Nanobody side chains at the surface of a Patella caerulea CARD protein

How do you cover a largely helical surface where long, positively charged side chains sit among hydrophobic and aromatic ones? Arginine and lysine offer both a charge to pair with and a carbon stem to pack against, and burying them without a partner is costly. That is the problem a nanobody faces on this CARD domain-containing protein from Patella caerulea. All structures and binding changes here come from computation, with nothing measured in the lab.

Target: MQKQSSERIPDEHMAILQPHHDYMLDKIDPEPIVHSMFSKEIFSLDDKEQVLKADNRRNKMVIFLKLLYRSGSNAYPVFYEALENSGYVEMIKLFDDQDKQNRTSEPTFDLK

Starting nanobody: EVQLVESGGGLVQAGGSLRLSCVASGITLEDNLLAWYRQPPGNERDWVATIFDDLTVYADSVKGRFTVSRDNAKNTLYLQMNSLEPEDTATYYCWDLDTDIWGQGTLVTVSS

The predicted pose of the binder on its target:
């Protein structure tokens, strides 16, 4: 996959991920995830190899997140699916709760 | 040695402003994933803001009031806090995610 250098993950998606950096760095193994990102053309071959070359899981995840944040609007949905398919149920729940929290606003009255 | 040192905390009246600084030594902040977190008294550490490249993202509770920025020449991360509320009372920490280095924190107390 060739990714445009000016593409960025949307603010909406970053806002779901950012509160959970510590969890992701602690719990997620990016190796199976990065293969999905490559196969779905979110990451290039060079991107995948950068992740896989890192010395340990945490450093792989730091590189992974930087690449994810430099990717376009499909980065988060593909990452979400890859986590789901790899059995990261707790991470998915954290993301779902965060997305709901971010969308929450005070109710407005219907004027009917 | 590698360290991050926060400063600029203190006591401020609600509605006031503070600017926090995080000065790095032994590492270069340019190109790193950098974040501000805060820990309210008796509570867990909460994400506040992240800066990476030209991207900035804020927690909903601070959006529109806080601004994160970086001065690469001074190797310093900033958090400008405006329209402060008592709920913003916390110890504020900077975190360099690339190196997993945290500062020692600076206390912000917002009185009503």
């Amino acid at each position: 996959m060739q990714k445009q250098s000016s593409e960025r993950i949307p603010d909406e998606h970053m806002a779901i991920l950012q509160p959970h950096h510590d969890y992701m760095l602690d719990k997620i193994d990016p190796e199976p995830i990065v293969h999905s990102m490559f196969s779905k053309e979110i990451f290039s071959l060079d991107d995948k190899e950068q992740v896989l070359k890192a010395d340990n899981r945490r450093n792989k995840m730091v590189i992974f997140l930087k690449l994810l944040y430099r990717s376009g609007s499909n980065a988060y949905p593909v990452f979400y699916e890859a986590l789901e398919n790899s059995g990261y149920v707790e991470m998915i729940k954290l993301f779902d709760d965060q997305d709901k929290q971010n969308r929450t606003s005070e109710p407005t009255f219907d004027l009917k | 040695e590698v360290q991050l040192v926060e400063s600029g905390g203190g006591l401020v009246q609600a509605g006031g402003s503070l600017r926090l600084s995080c000065v790095a030594s032994g590492i270069t902040l340019e190109d790193n994933l950098l974040a501000w977190y805060r820990q309210p008294p008796g509570n867990e550490r909460d994400w506040v803001a992240t800066i990476f490249d030209d991207l900035t993202v804020y927690a909903d509770s601070v959006k529109g009031r806080f601004t994160v920025s970086r001065d690469n020449a001074k190797n310093t991360l900033y958090l400008q806090m405006n329209s402060l509320e008592p709920e913003d009372t916390a110890t504020y920490y900077c975190w360099d995610l690339d190196t997993d280095i945290w500062g020692q924190g600076t206390l912000v107390t917002v009185s009503s």

Numbering runs sequentially along each chain, without an antibody numbering scheme. In the starting model, the binder's CDR1 lies against target K66 and Y69, CDR2 stretches from target R8 and M14 to R70, and CDR3 meets target L25, R58 and their neighbours. Every substitution is in the binder, and each mutant is built on, and compared with, the best design so far.

1. The binder with L33A is predicted to underperform the starting design by a wide margin. In CDR1, leucine packs against target K66 and Y69, while alanine reaches only K66. The pose shifts, and CDR2 loses contacts with target R8 and M14. Leucine's bulk probably helps seat the neighbouring loop as well as its own.

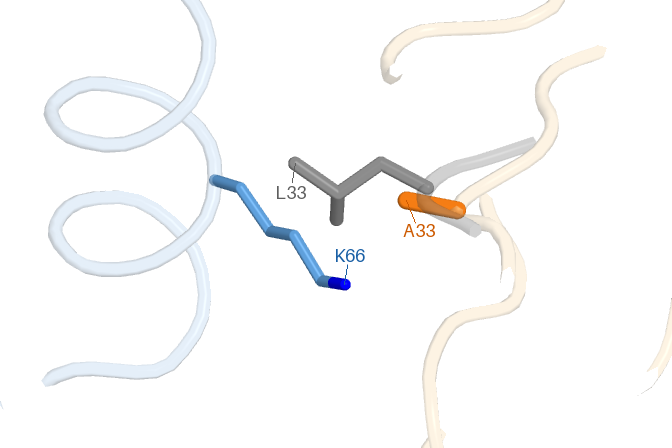
L33A beside target K66, with the old binder laid onto the new pose, the old side chain gray, the new one orange and target residues blue. Only one of the repeated predictions is pictured each time, with dashes for its possible hydrogen bonds; a bond that most other predictions lack is treated as absent in the text.

2. Swapping in D54E+L55W+W95Y gives a weaker predicted binder. In CDR2, E54 fails to keep aspartate's salt bridge to target R8, and W55 trades target M14 for R70 while still touching R8. In CDR3, Y95 only grazes target R58, where tryptophan lay against D22 and L25. Any of these losses could contribute.

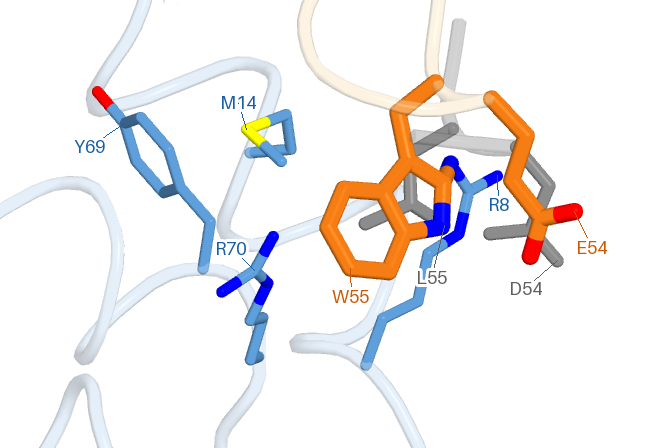
L55W and D54E with target R8, M14, Y69 and R70.

3. Take N32T+F52W+D100E, which hurts predicted binding. In CDR1, position 32 gives up a marginal contact with target K66. In CDR2, W52 keeps target Y69 and R70 but leaves K66, as do binder L33 and the D31 backbone. In CDR3, E100 retains the salt bridge to target R58 and reaches L25 and V62. The retreat from K66 may outweigh that extra packing.

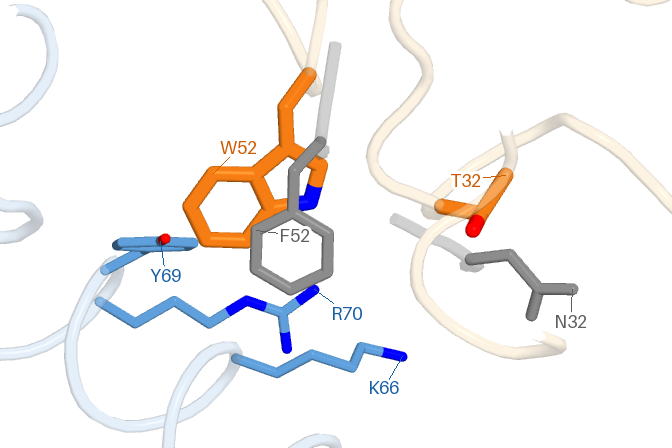
F52W and N32T with target K66, Y69 and R70.

4. For L33F+F52L+L55I, predicted affinity is down. F33 adds target H21 to its contacts, but L52 holds only K66, giving up Y69 and R70. I55 loses target M14, and the salt bridge from binder D54 to target R8 disappears. The larger CDR1 residue does not seem to compensate for a looser CDR2.

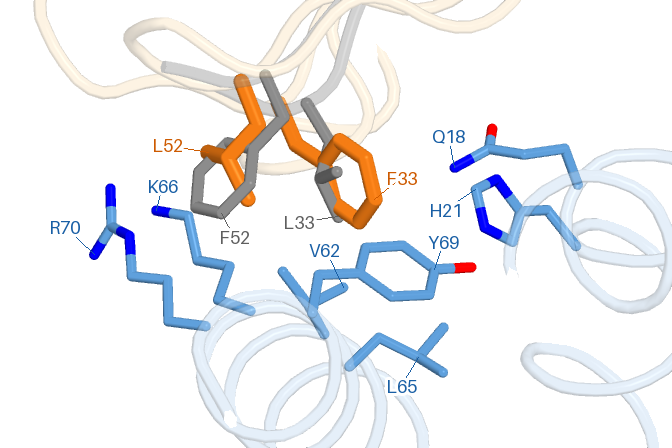
L33F and F52L among target residues including H21, K66, Y69 and R70.

5. The binder with T50S roughly matches the starting design in predicted binding. Both of these CDR2 side chains carry a hydroxyl, and both pack against and hydrogen-bond to target Q18. Threonine's methyl looks dispensable here, although binder W95 does slip off target L25.

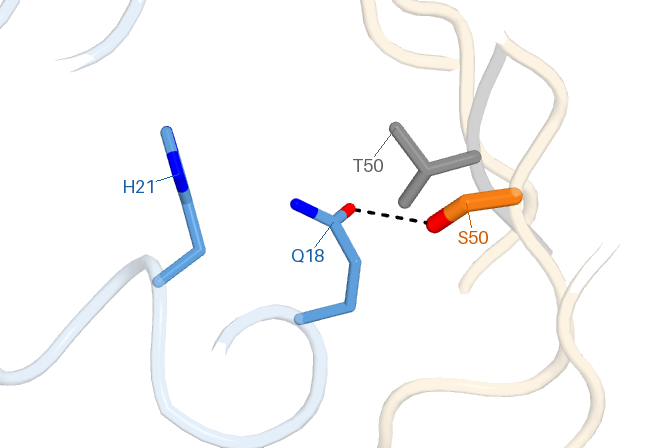
T50S with target Q18 and H21.

6. Swapping in D100F gives a stronger predicted binder. Aspartate's salt bridge to target R58 goes, but the ring packs against R58, L25 and V62. Binder L97 also gains target V62, while losing H21 and its backbone hydrogen bond to R58, and binder L33 leaves target K66. Covering the hydrophobic patch seems worth more than the exposed ion pair in this pose. D100F is carried forward.

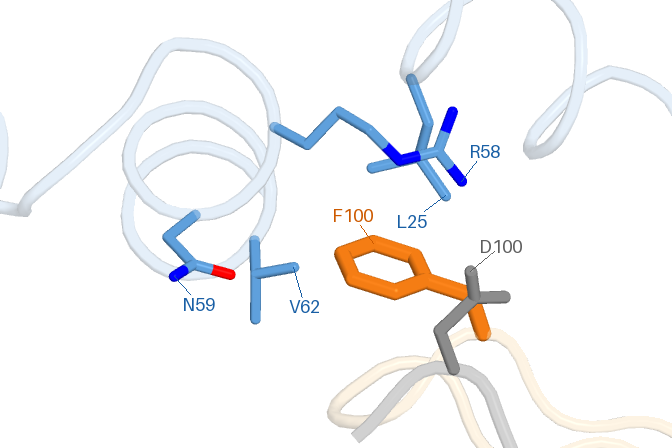
D100F with target L25, R58, N59 and V62.

7. Consider F52L on its own, which badly hurts predicted binding. Leucine keeps target K66 and R70 but loses the aromatic Y69. Over in CDR3, L97 comes off target L25 and V62, despite new contacts of that loop with H21 and D22. With these neighbours, the phenylalanine ring may steady the whole interface.

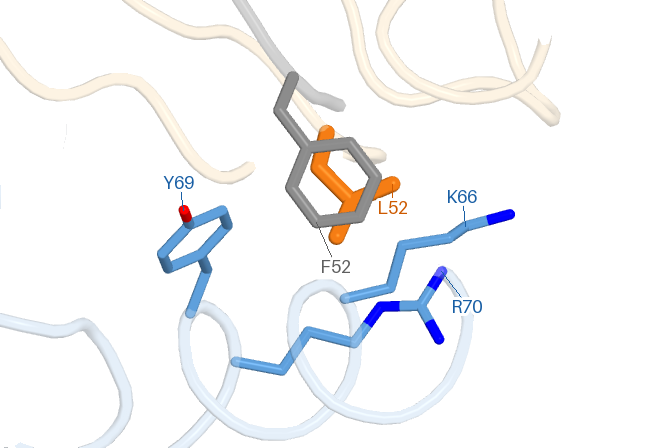
F52L with target K66, Y69 and R70.

8. For N32D, predicted affinity is sharply down. Asparagine only brushes target K66, and aspartate forms no lasting contact despite the lysine's opposite charge. Farther away, binder W95 loses target H21 and L25, and binder L97 trades V62 for H21. The local contacts do not explain so large a drop.

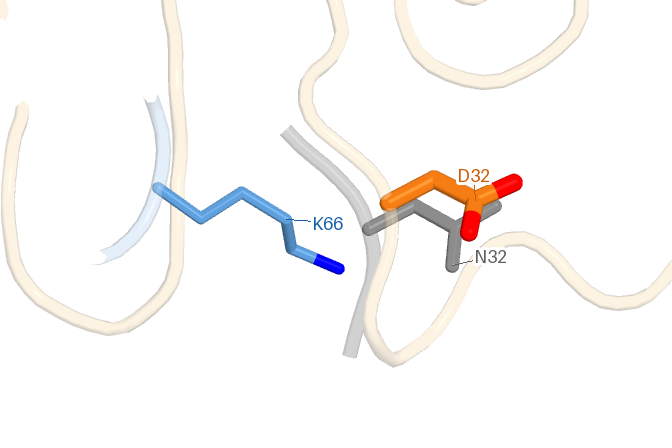
N32D near target K66.

9. The binder with N32P+L33I+D54N is predicted to fall far short of the best design so far. P32 skims target R70, and I33 adds R70 to its Y69 contact. Neutral N54 loses the salt bridge to target R8, though binder D53 picks it up. Binder F52 leaves target K66 and L97 leaves V62. Proline and a branched neighbour may reshape CDR1, but the three effects cannot be separated.

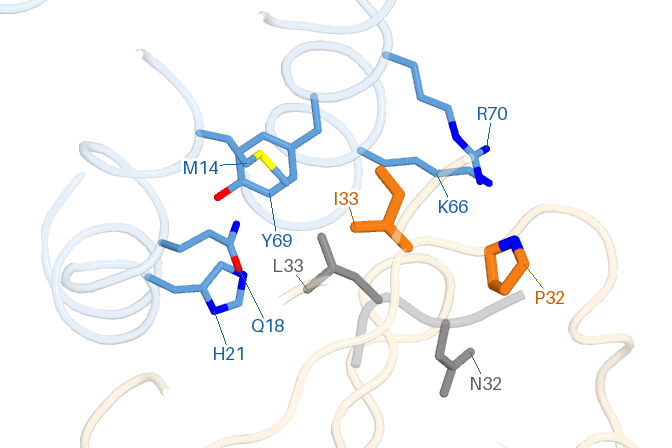
L33I and N32P among target residues including K66, Y69 and R70.

10. Swapping in L33Y+L55D gives a weaker predicted binder. Y33 spreads across target K66, Y69 and R70 and hydrogen-bonds to R70, while D55 gives up target M14 and forms a salt bridge to R8. However, binder F52 moves off K66, Y69 and R70 onto M14. Tyrosine apparently competes with it for the same surface, so the new contacts largely replace old ones.

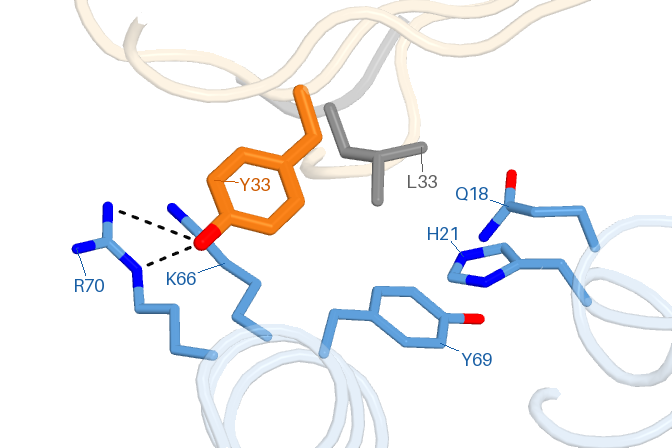
L33Y among target residues including K66, Y69 and R70.

11. Now take V57K, which severely hurts predicted binding. This CDR2 valine rests against target D11 and M14, and lysine might seem a natural partner for the aspartate. The mutant yields no reliable pose, however, so its contacts cannot be read. A long, charged side chain may be hard to accommodate beside the methionine.

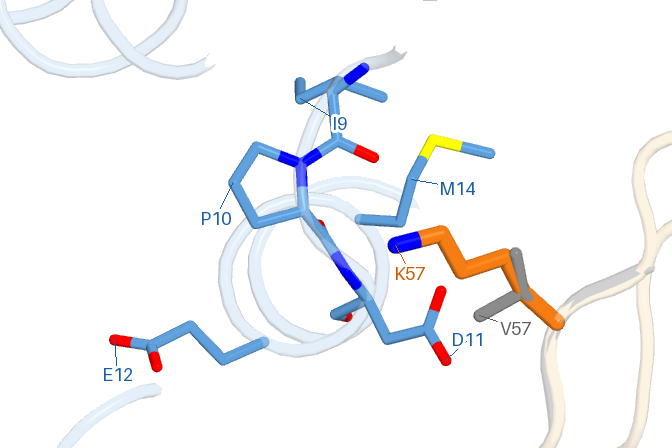
V57K laid onto the earlier design's pose, near target residues including D11 and M14.

12. For F52L+D54M+F100N, predicted affinity is far lower. L52 loses target K66, uncharged M54 lets go of target R8, and N100 touches R58 without reaching L25 or V62. Binder L97 leaves those two hydrophobic residues too. Both loops lose contacts, so no single substitution can be blamed.

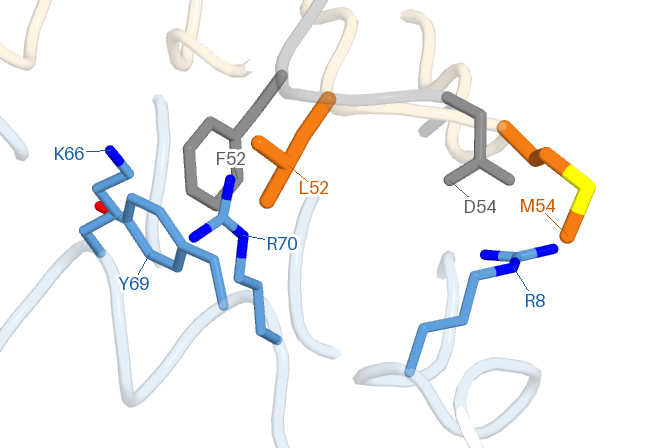
F52L and D54M with target R8, K66, Y69 and R70.

13. The binder with L97K+D98E is predicted to do much worse than the best design so far. Beforehand, CDR3's L97 nestles against target L25, V62 and L65, and D98 pairs with target K66. Afterwards, the model cannot place the binder with confidence. A charge in that hydrophobic patch is the likelier problem, though the longer acid is not tested separately.

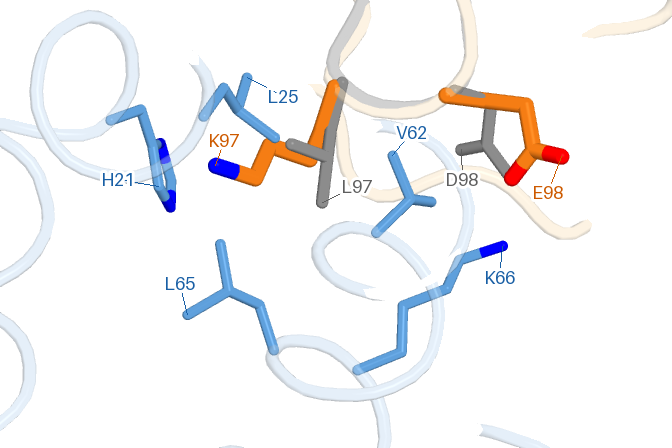
L97K and D98E laid onto the earlier design's pose, with target H21, L25, V62, L65 and K66.

14. Swapping in F52L+V57F+W95H gives a stronger predicted binder, in a shifted pose. F57 spans target M14, Q18, H21 and Y69, where valine met D11 and M14. L52 now keeps K66, Y69 and R70, while H95 drops tryptophan's packing on target H21 and L25. Binder D31 gains a salt bridge and a backbone hydrogen bond to target R70, and framework Y37 hydrogen-bonds to target R58. Framework W47 leaves target Q18 and P19, and L33 leaves Y69. Since F52L alone fares badly in mutant 7, its partners presumably create a setting that suits it. All three are carried forward.

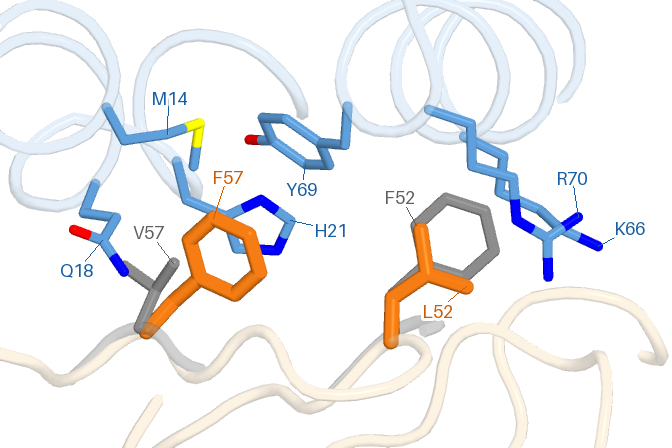
V57F and F52L, with the old binder laid onto the new pose, among target M14, Q18, H21, K66, Y69 and R70.

15. Consider L55I+F57S, which greatly hurts predicted binding. The binder docks differently, with I55 on target R8 instead of M14 and Y69. S57 touches target M14 and hydrogen-bonds to D11, abandoning Q18, H21 and Y69. A small polar residue probably cannot replace the ring's broad coverage, though isoleucine may share responsibility.

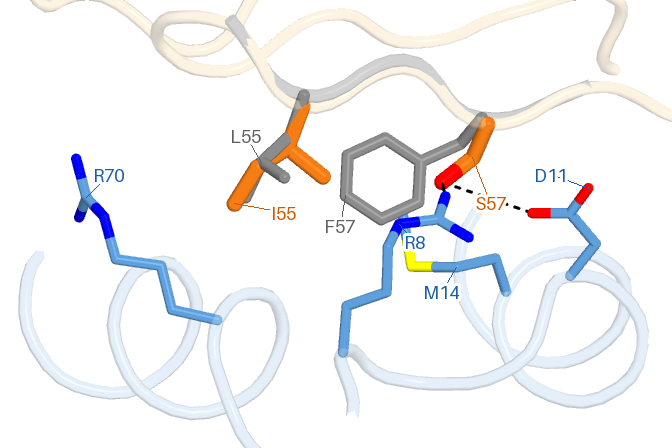
F57S and L55I, with the old binder laid onto the new pose, near target R8, D11, M14 and R70.

16. For N32D on the current design, predicted affinity is about flat. Asparagine and aspartate both make only glancing contact with target K66. The same substitution is very costly in mutant 8, so its effect evidently depends on the surrounding sequence or pose. It is not kept.

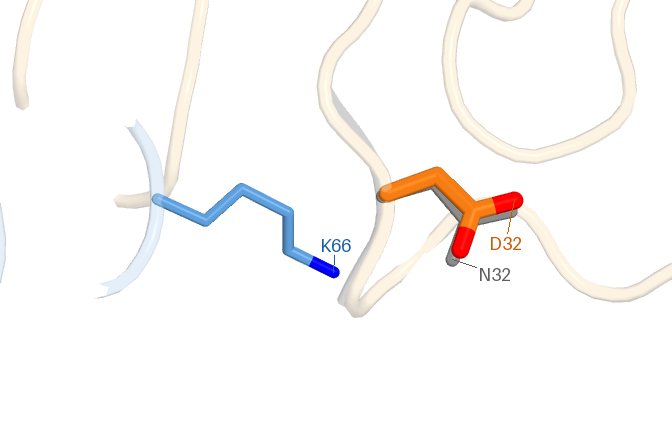
N32D beside target K66.

17. The binder with L55M is predicted to underperform the best design so far by a long way. Methionine retains leucine's contacts with target M14 and Y69 and adds R8, while binder Y37 loses its hydrogen bond to target R58. Leucine's compact shape may fit better than a flexible chain, but these modest contact changes hardly account for the size of the loss.

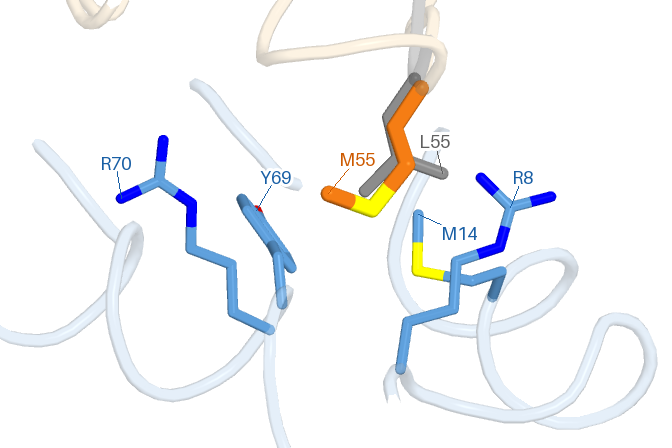
L55M with target R8, M14, Y69 and R70.

18. Swapping in T99S+F100N gives a stronger predicted binder. Position 99 in CDR3 has no lasting target contact either way. Since the pose shift, F100 has been resting on target N59, away from L25 and V62. N100 instead hydrogen-bonds to target R58, as binder Y37 stops doing so. A polar group plausibly suits this new location, though serine could also help by altering the loop. Both are carried forward.

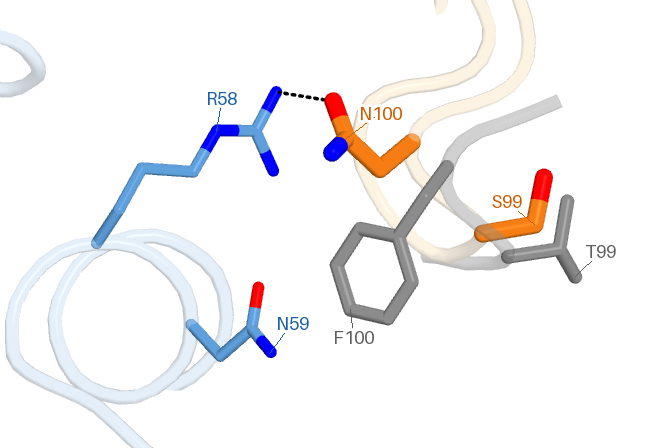
F100N and T99S with target R58 and N59.

19. Take T50V+D53T+D98N, which strongly hurts predicted binding. V50 lacks the hydroxyl that now hydrogen-bonds to target H21, and packs on Q18 instead. T53 loses the salt bridge to target R70, and N98 exchanges its predecessor's salt bridge to target K66 for a backbone hydrogen bond to R58. The pose shifts, and binder D31 also leaves R70, although D54 pairs with it. The combined loss of polar anchors is a likely cause.

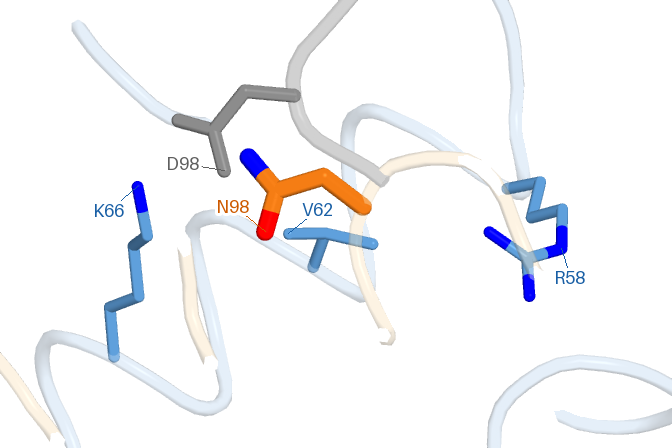
D98N with target R58, V62 and K66.

The best design overall is mutant 18, which differs from the start by F52L+V57F+W95H+T99S+D100N. Its modelled interface is confident, and its predicted binding is far better than the starting nanobody's.

Final nanobody: EVQLVESGGGLVQAGGSLRLSCVASGITLEDNLLAWYRQPPGNERDWVATILDDLTFYADSVKGRFTVSRDNAKNTLYLQMNSLEPEDTATYYCHDLDSNIWGQGTLVTVSS

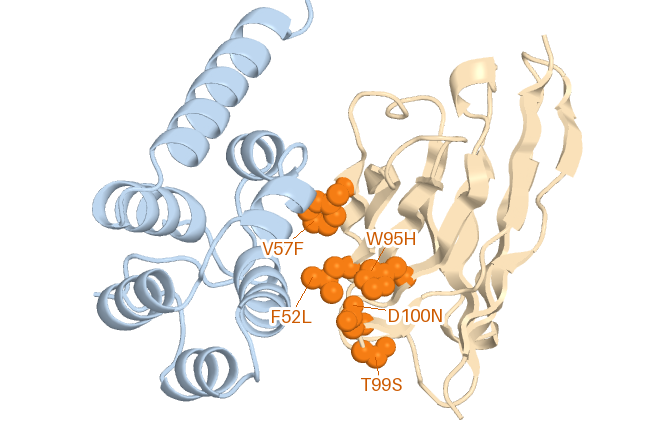
The whole final complex, with the target pale blue, the binder pale orange and the side chains that differ from the start as orange spheres.

So what does this target want? The predictions favor hydrophobic packing bordered by acidic and polar groups. On the binder, that means an aromatic F57 against target Q18, H21 and Y69, with L55 on M14 and Y69, L52 on K66, Y69 and R70, and L33 on H21 and K66. Binder L97 covers target L25 and V62.

Around that packing, the predictions favor keeping binder D31 and D53 for target R70, D54 for R8 and D98 for K66, although none of these acids is tested alone. Binder T50 offers a hydroxyl to target H21, and H95 and N100 hydrogen-bond to target R58.

They argue against alanine at binder position 33, methionine at 55 and lysine at 57 and, less directly, against a charge at 97 or crowding position 52 from CDR1. Positions 32, 52 and 100 depend on context: leucine at 52 appears in a winner only alongside F57 and H95, and position 100 seems to favor a ring when it faces target L25 and V62, and a polar side chain once it has moved away.